Mutating an antibody Fv against a putative citrate lyase acyl carrier protein

The target, from Propionibacterium acidifaciens: MSAVNAGSQLSGDVLVEIRSSSSVSVRVISPLGDQAERLIRELVNETLTQRGIDNVRIKILDNAASEWAVRARLATAFRRWREQRAPHD

The starting Fv: VH: EVQLVESGGGLVQPGGSLRLSCVASGFTFSDHDMNWVRQAPGKGLEWLSYISSIRNATYYADSVKGRFTISRDNAKNSMYLQMNSLRAEDTAVYYCVRDEETEISGNIHSALDSWGQGTLVTVSS VL: DIVMTQSPLSLPVTPGEPASISCRSSQSVLSNGFSVLDWYLQKPGQSPQLLIYLVSNRASGVPDRFSGSGSGTDFTLKISRVEAEDVGVYYCMQSTFLRTFGQGTRLEIK

Predicted structure:
Amino acid sequence: MSAVNAGSQLSGDVLVEIRSSSSVSVRVISPLGDQAERLIRELVNETLTQRGIDNVRIKILDNAASEWAVRARLATAFRRWREQRAPHD
Amino acid sequence: EVQLVESGGGLVQPGGSLRLSCVASGFTFSDHDMNWVRQAPGKGLEWLSYISSIRNATYYADSVKGRFTISRDNAKNSMYLQMNSLRAEDTAVYYCVRDEETEISGNIHSALDSWGQGTLVTVSS
Amino acid sequence: DIVMTQSPLSLPVTPGEPASISCRSSQSVLSNGFSVLDWYLQKPGQSPQLLIYLVSNRASGVPDRFSGSGSGTDFTLKISRVEAEDVGVYYCMQSTFLRTFGQGTRLEIK
Repeated sequence: MSAVNAGSQLSGDVLVEIRSSSSVSVRVISPLGDQAERLIRELVNETLTQRGIDNVRIKILDNAASEWAVRARLATAFRRWREQRAPHD
Repeated sequence: EVQLVESGGGLVQPGGSLRLSCVASGFTFSDHDMNWVRQAPGKGLEWLSYISSIRNATYYADSVKGRFTISRDNAKNSMYLQMNSLRAEDTAVYYCVRDEETEISGNIHSALDSWGQGTLVTVSS
Repeated sequence: DIVMTQSPLSLPVTPGEPASISCRSSQSVLSNGFSVLDWYLQKPGQSPQLLIYLVSNRASGVPDRFSGSGSGTDFTLKISRVEAEDVGVYYCMQSTFLRTFGQGTRLEIK
């Protein structure tokens, strides 16, 4: 299956990539360091738990995104990932 | 076998421009992030720039930010470094370097696992 | 920027003897609880090659006489018995965000 993405590297934004995997793995790159990475990882884990997802590889390229922006891009990326996996396709 | 072949090095005057190329083979180029690293003669390694496989997102070292531009063309299995406003301290061997991701306990670590032979850039009057 | 400081910068060794190289970071190199600290070897006339990643994991084809350890800001590469083919310059590197290398340690045979 192809990877899906949402967002951009513009200032205040975040680029999110999701692809199917046999387990969960996450990579975060942020110019704001470990504290920003921890917040982003918390948001990812929260989203995975709420959606019951346990089979994705996620890559996140941050450019100082707000929490709201991270949530929005995750939501869009997961929607796109789910649409690619539709049972009838 | 993974192969990375740099080209485009040469002699250039201060203030000049040069474009380096790297051609990749032996792996799915579009799945890998890529880097440029340089080494001044007799000196250590200096990381310069990163380009992601995702929408060509980039990061730069402060020493080259604003002067150098990394780019890629996945259809040609190629990465580039456009170098402008060159200075004597930019004299170095420039390496094309592949980023390899490894999953460890739900984390993804990225290491510089494959290096080209390098191309020499000399900036001299 | 995170400054990586290696010591010694020059390390003459008798073949068959152990060698130890220190790398210290100016600040934490943690990402998600992992110390993002790798080691590279550049043999004479060659490009650098990955030796160890995430402090202690040997890259493919690297002999088990090479080992890495450390935590916090202090890291060590050890070679249990130096062989002639181990000659070269050893670099540590951190990759929490922007990557920075240590200055290198030149390992030489006495």

The site is a stretch of target strands bearing basic Arg27, Arg57 and Lys59 and hydrophobic Leu15, Ile29 and Leu61. Beside it are the Ser30 to Gly33 loop and a helix carrying Asp34, Glu37 and Arg41. Antibody residues are labelled heavy-chain or light-chain and numbered sequentially along each chain; unlabelled residues are the target's.

Nothing here rests on binding measurements: every structure and outcome is a prediction. Each round mutates the reference, the best design so far, and is compared with it.

1. Heavy-chain Y59F/I108M. Heavy-chain Tyr59 rests against Ile29 and hydrogen-bonds to the Asp62 backbone, while heavy-chain Ile108 lies over Ser25, Val26, Arg27 and Arg57. The pair is expected to hurt. Methionine covers the same residues, but phenylalanine contacts only Leu61. The missing hydroxyl is a plausible cost, though either mutation could be responsible.

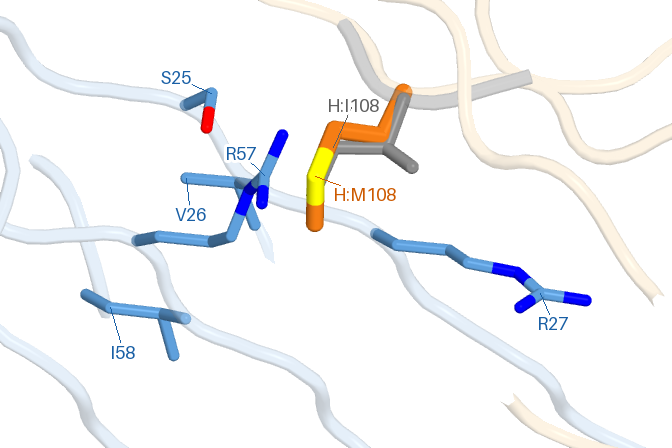
Heavy-chain I108M by Ser25, Val26, Arg27 and Arg57, with the old side chain gray, the new one orange and target residues blue. The close-ups each come from a single predicted structure, whose polar contacts are dashed; the description keeps to bonds found in a majority of the models.

2. Heavy-chain S110Y with light-chain F97R. The serine hydrogen-bonds to Arg27, and the phenylalanine sits against Ile29, Ser30 and Pro31. This variant is much less likely to bind, by the model. No reliable pose emerges, so crowding by the tyrosine and a misplaced charge beside a largely nonpolar loop are only guesses.

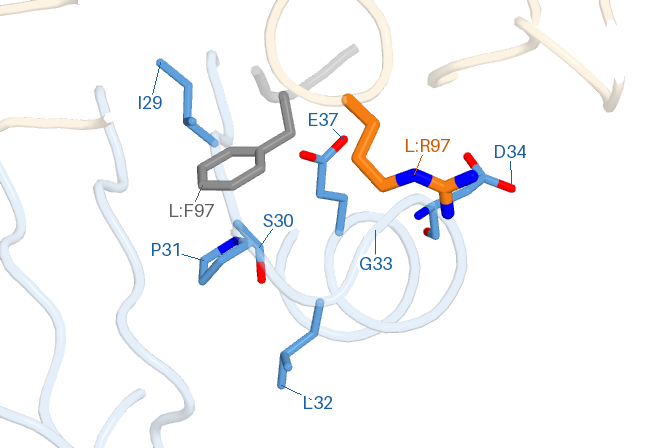
Light-chain F97R beside target residues Ile29 to Asp34 and Glu37.

3. Heavy-chain E101D. This CDR-H3 glutamate forms salt bridges with Arg27, Arg57 and Lys59. Shortening it is predicted to be deleterious. Aspartate keeps only Lys59, and heavy-chain Asp33 also loses Arg27. The charge is unchanged, so the likely problem is reach: with one methylene fewer, the carboxylate cannot serve the whole basic cluster.

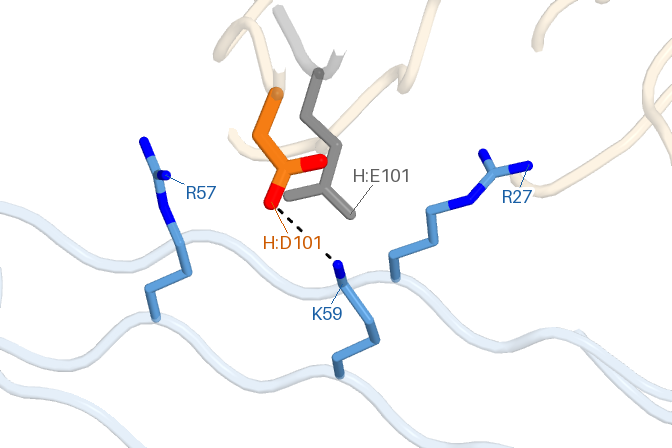
Heavy-chain E101D with Arg27, Arg57 and Lys59.

4. Heavy-chain S105G. This CDR-H3 serine has no lasting contact with the target. The mutation is expected to help, and it joins the reference. Glycine makes no steady contact either, though the backbone of light-chain Asn32 gains a hydrogen bond to Asp34. Direct contacts do not explain the gain; perhaps glycine eases the turn before heavy-chain Gly106, which pairs with the Val26 backbone.

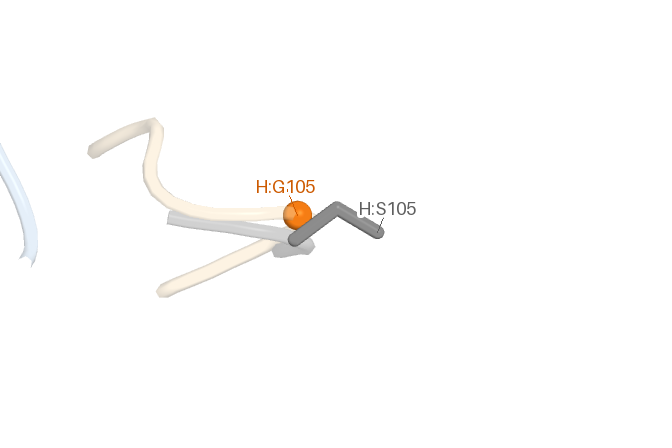
Heavy-chain S105G, with no target residue near enough to draw.

5. Heavy-chain S53D/E101D. The serine grazes Glu17 and Lys59, and the glutamate bridges Arg27, Arg57 and Lys59. By the model, the double mutant is less likely to bind. Heavy-chain Asp53 pairs with Arg19 and Lys59 but sits near the like charge of Glu17. Heavy-chain Asp101 holds only Arg57, again suggesting that aspartate is too short.

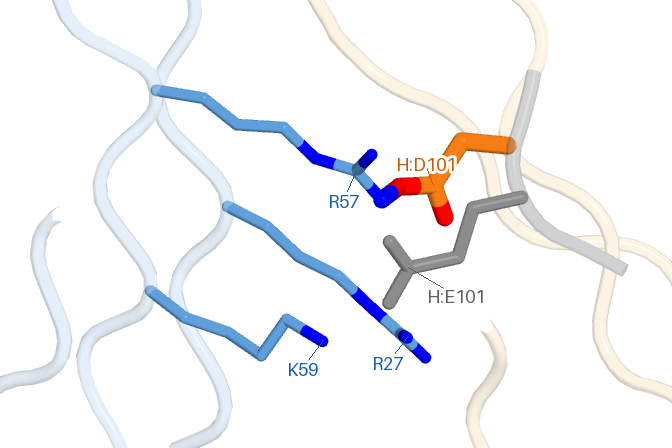
Heavy-chain E101D among Arg27, Arg57 and Lys59.

6. Heavy-chain A57V with light-chain S31D. The alanine touches Gln9, and the serine hydrogen-bonds to Glu37. Together they are predicted to be deleterious. Valine adds packing on Leu15 and Leu61, while aspartate gains a salt bridge to Arg41 but faces acidic Glu37. Heavy-chain Asp33 and Ser110 both lose Arg27. Repulsion or a nudge from the larger valine could each be the cause.

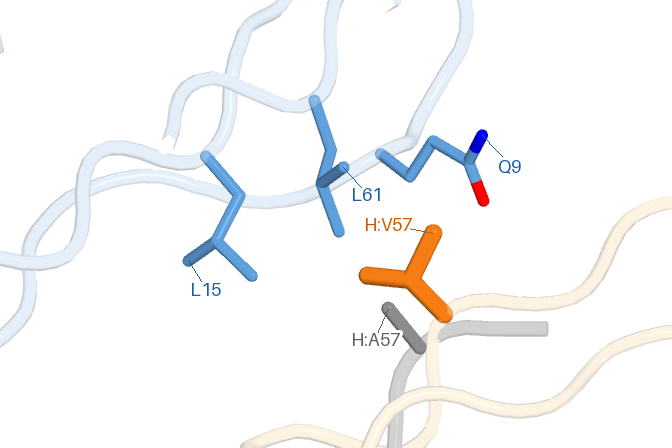
Heavy-chain A57V with Gln9, Leu15 and Leu61.

7. Light-chain F97M. The CDR-L3 ring lies against Ile29, Ser30 and Pro31. With this swap the Fv is more likely to bind, by the model, and it becomes the reference. Methionine settles further along the loop, on Leu32 and Gly33. Heavy-chain Tyr50 now reaches Ile29, and heavy-chain Tyr59 gains Pro31 and a hydrogen bond to the Ile29 backbone. The slimmer, flexible side chain probably makes room for both tyrosines.

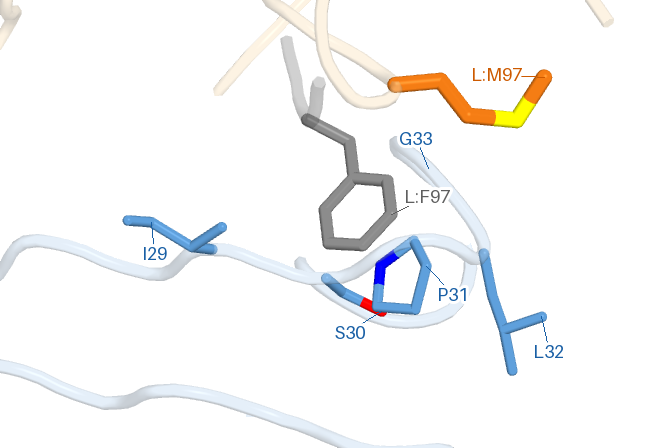
Light-chain F97M along the target's Ile29 to Gly33.

8. Heavy-chain I108L. The isoleucine covers Ser25, Val26, Arg27 and Arg57. Its isomer is expected to hurt badly. Leucine keeps both arginines and makes a backbone hydrogen bond with Val26, but stops packing on Ser25 and Val26, and light-chain Met97 loses Leu32. Shape seems to matter here, with leucine's branch point apparently fitting the strand poorly.

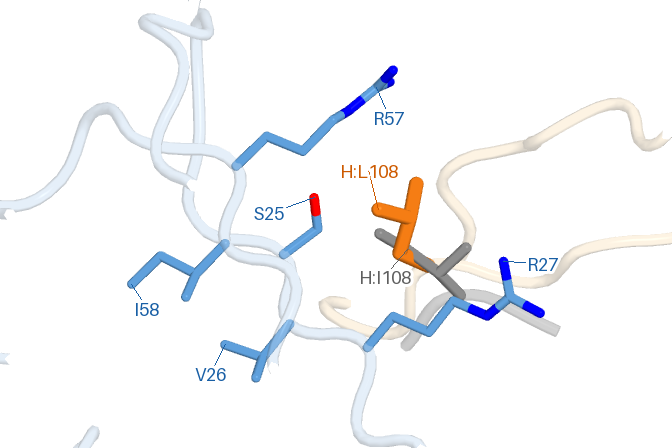
Heavy-chain I108L against Ser25, Val26, Arg27 and Arg57.

9. Heavy-chain T58S. The threonine hydrogen-bonds to Gln9 through its backbone. The change is predicted to be neutral, so the reference keeps threonine. Serine makes the same bond, as one would expect when the side chain plays no direct part.

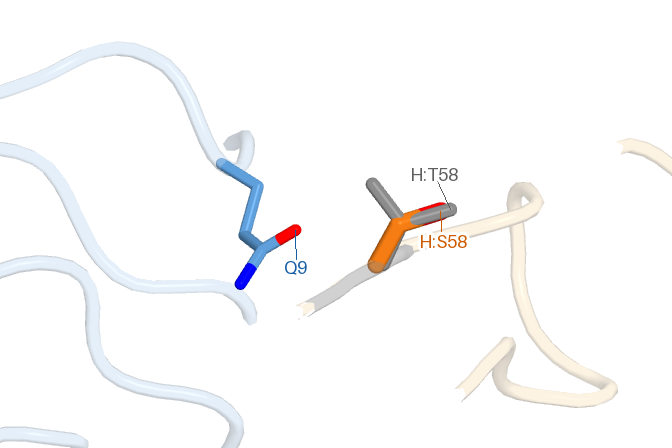
Heavy-chain T58S next to Gln9.

10. Heavy-chain S52Q/E101F. The serine only brushes Lys59 and Leu61, whereas the glutamate pairs with Arg27, Arg57 and Lys59. This combination is predicted to be strongly deleterious. The model cannot place the Fv with confidence. Removing the acid from a basic patch is the obvious suspect, although the longer glutamine may also crowd the interface.

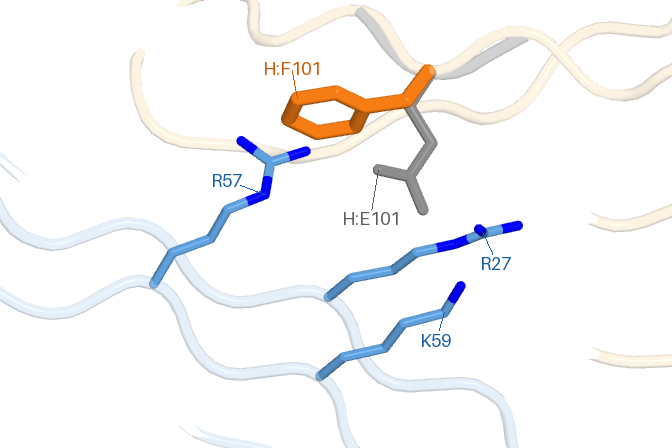
Heavy-chain E101F laid onto the reference pose, with Arg27, Arg57 and Lys59.

11. Heavy-chain R55G with light-chain L30I. The arginine lies on Asn5 and Leu15 and hydrogen-bonds to Asn5 and the Gly7 backbone; the leucine just skims Asp34. The model rates this variant less likely to bind. Glycine keeps none of those contacts, and isoleucine still skims Asp34. Losing the arginine is the visible cost, but the light-chain mutation may contribute.

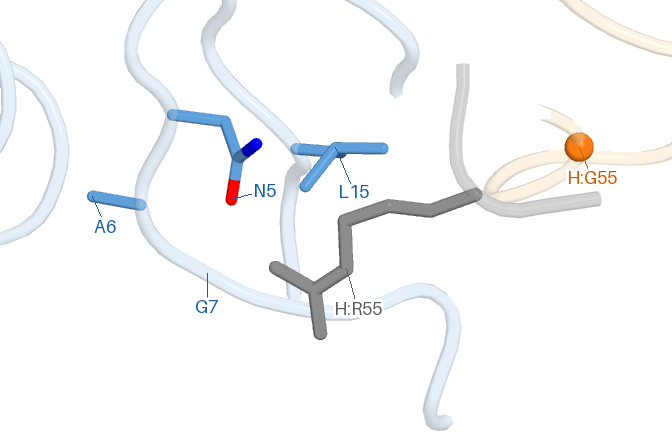
Heavy-chain R55G with Asn5, Ala6, Gly7 and Leu15.

12. Heavy-chain S53N/S110L. Heavy-chain Ser53 is in slight contact with Lys59, and heavy-chain Ser110 hydrogen-bonds to Arg27. The pair is predicted to be beneficial, and both mutations are carried forward. Asparagine has no steady partner, while leucine packs against Arg27, whose hydrocarbon stem can suit a nonpolar neighbour. Heavy-chain Tyr50 and Ile54 gain Leu61, and light-chain Arg99 no longer sits near the like charge of Arg27, though heavy-chain Asp33 loses Lys59. Better packing and less repulsion may explain the gain, which cannot be assigned to either mutation alone.

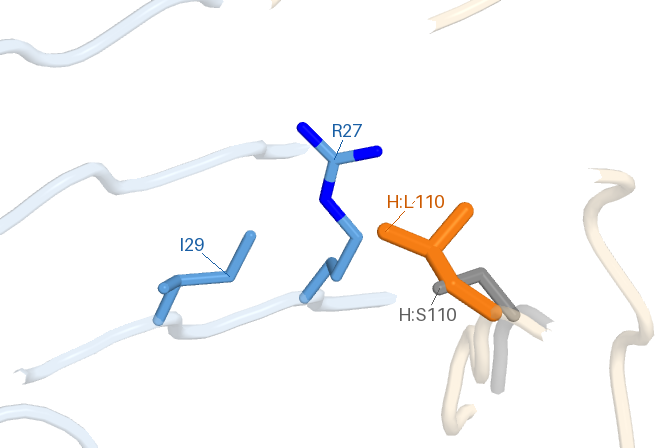
Heavy-chain S110L beside Arg27 and Ile29.

13. Heavy-chain D33F/Y59F. The aspartate forms a salt bridge with Arg27. The tyrosine hydrogen-bonds to the backbones of Ile29 and Asp62 and rests on Ile29, Pro31 and Leu61. These mutations are expected to hurt severely. No dependable pose is found. Each removes a polar anchor, so both may share the blame.

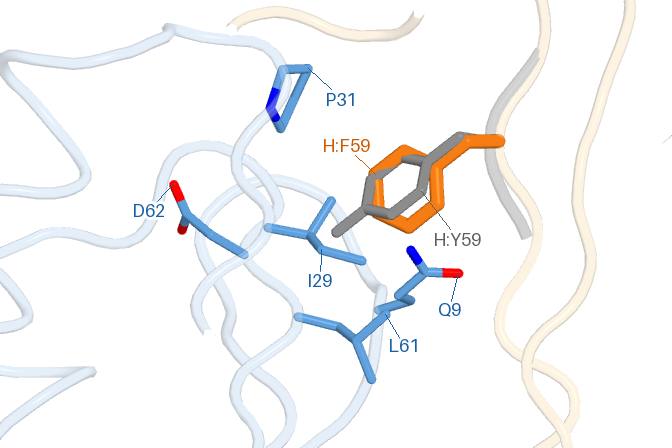
Heavy-chain Y59F laid onto the reference pose, with Gln9, Ile29, Pro31, Leu61 and Asp62.

14. Light-chain L30I. This CDR-L1 leucine has only marginal contact with Asp34. On its own, the swap makes the Fv far less likely to bind, by the model. Isoleucine's contact is just as marginal, but light-chain Met97 loses Leu32 and light-chain Leu98 loses Pro31. The effect looks indirect, possibly through the way CDR-L1 supports CDR-L3.

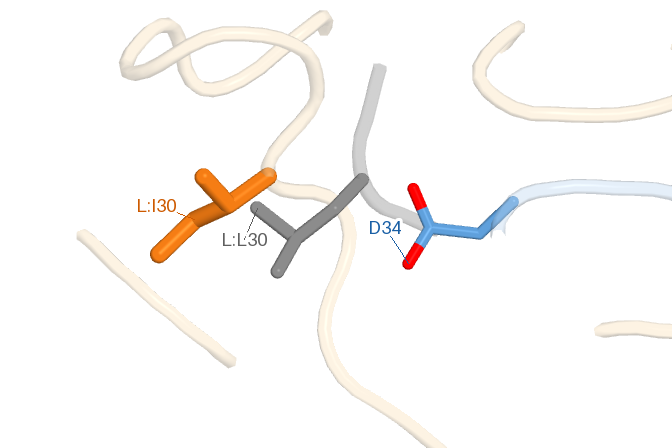
Light-chain L30I near Asp34.

15. Heavy-chain A57P. The alanine sits against Gln9, within CDR-H2. Proline is predicted to be highly deleterious here. With no trustworthy pose, contacts offer no explanation. Proline restricts the backbone and removes an amide hydrogen, which could distort the segment that hydrogen-bonds to Gln9.

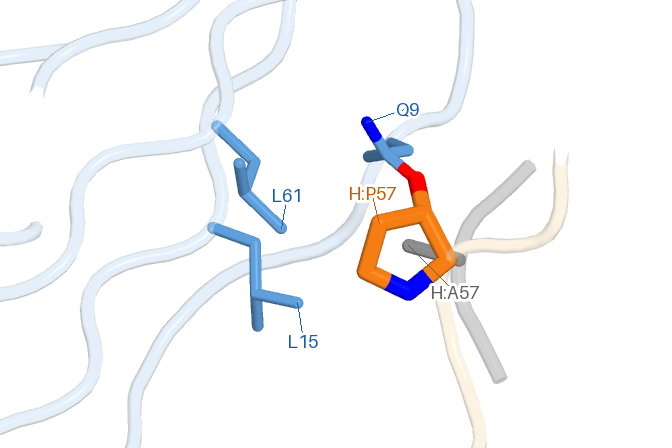
Heavy-chain A57P with Gln9, Leu15 and Leu61.

16. Heavy-chain Y50P. The tyrosine packs against Ile29 and Leu61. This mutation is expected to hurt a great deal. Proline makes no lasting contact and the pose shifts, with heavy-chain Asp33 losing Arg27 and heavy-chain Ile54 losing Leu61. It probably both uncovers the hydrophobic patch and disturbs the antibody strand leading into CDR-H2.

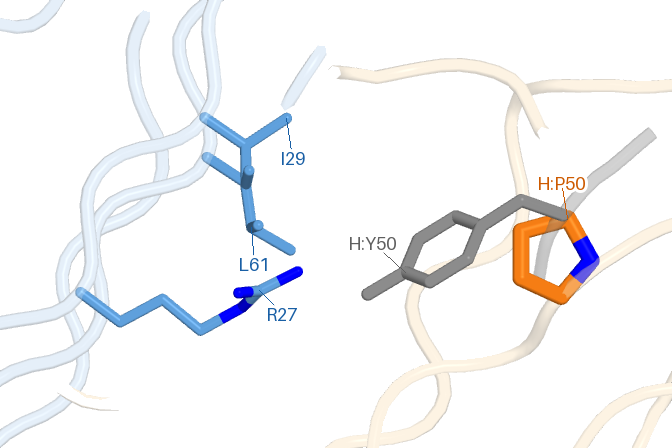
Heavy-chain Y50P with Arg27, Ile29 and Leu61.

17. Light-chain L30Y. The leucine lies at the rim, hardly reaching Asp34. The model makes this variant much less likely to bind. Tyrosine does pack on Asp34, and heavy-chain Asp33 regains Lys59, but that aspartate loses Arg27 and heavy-chain Tyr50 loses Ile29 and Leu61. As with isoleucine, replacing this leucine seems to unsettle more central contacts.

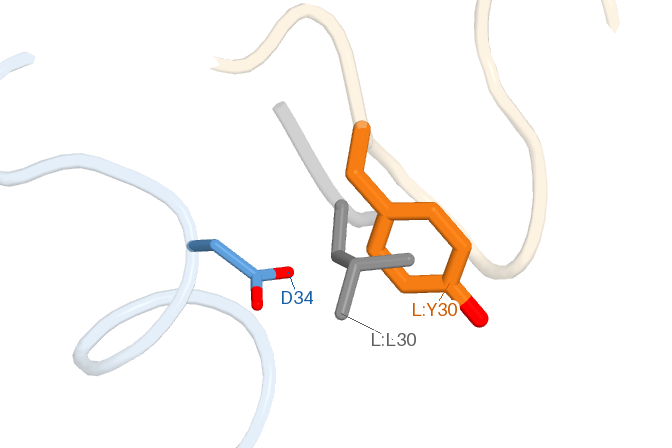
Light-chain L30Y beside Asp34.

18. Heavy-chain L110S with light-chain M97F, restoring the starting residues. The leucine lies on Arg27, and the methionine on Leu32 and Gly33. A strongly deleterious effect is predicted. Serine and phenylalanine resume their old contacts, light-chain Arg99 again approaches Arg27, heavy-chain Tyr50 loses Leu61, and heavy-chain Tyr59 loses Pro31 and Leu61. This supports the value of the leucine and methionine together, without separating their shares.

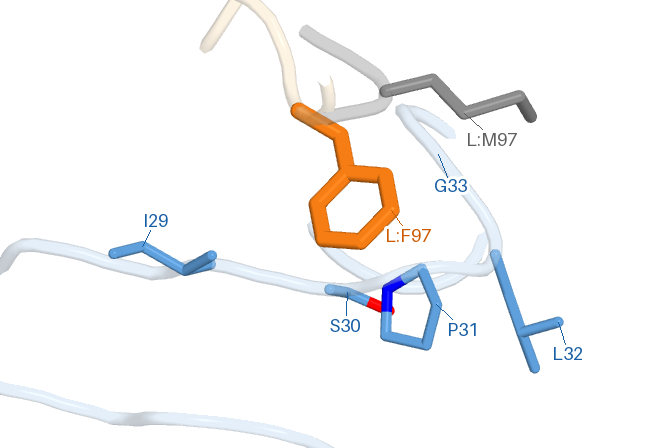
Light-chain M97F along the target's Ile29 to Gly33.

The best design overall comes from round 12 and carries heavy-chain S53N/S105G/S110L and light-chain F97M. By the model, it is far more likely to bind than the starting Fv, and its interface is predicted with confidence.

Its sequence: VH: EVQLVESGGGLVQPGGSLRLSCVASGFTFSDHDMNWVRQAPGKGLEWLSYISNIRNATYYADSVKGRFTISRDNAKNSMYLQMNSLRAEDTAVYYCVRDEETEIGGNIHLALDSWGQGTLVTVSS VL: DIVMTQSPLSLPVTPGEPASISCRSSQSVLSNGFSVLDWYLQKPGQSPQLLIYLVSNRASGVPDRFSGSGSGTDFTLKISRVEAEDVGVYYCMQSTMLRTFGQGTRLEIK

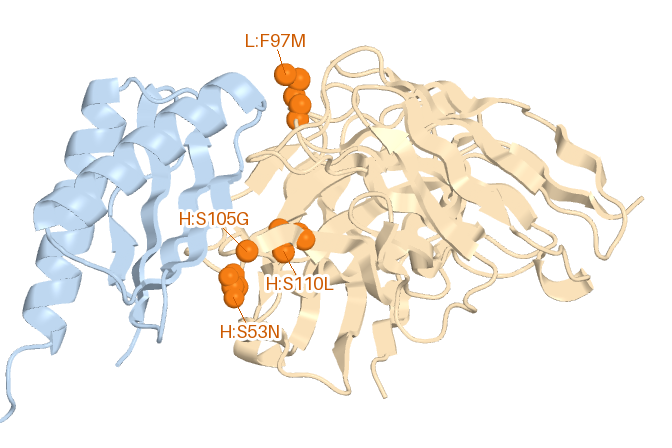
The final complex, target pale blue and Fv pale orange, with side chains that differ from the start as orange spheres.

So what does this target want? At the basic patch of Arg27, Arg57 and Lys59, the predictions favor acids with enough reach, above all heavy-chain Glu101, flanked by heavy-chain Asp33 and Glu103. They favor nonpolar cover beside those charges: isoleucine at heavy-chain 108 and, with less direct evidence, leucine at heavy-chain 110. Glycine is preferred to serine at heavy-chain 105.

Over Ile29, Pro31 and Leu61, the predictions favor tyrosines at heavy-chain 50 and 59, the latter also hydrogen-bonding to the target backbone. Flexible methionine at light-chain 97 suits Leu32 and Gly33. Heavy-chain Arg55 appears to hold the edge at Asn5 and Gly7, while heavy-chain 58 works through its backbone and accepts threonine or serine.

The predictions disfavor shortening or removing the acid at heavy-chain 101, prolines at heavy-chain 50 or 57, and possibly an acid facing Glu37. They also disfavor replacing light-chain Leu30 despite its slight contact, and swapping leucine and isoleucine at that position or heavy-chain 108 carries a large predicted cost.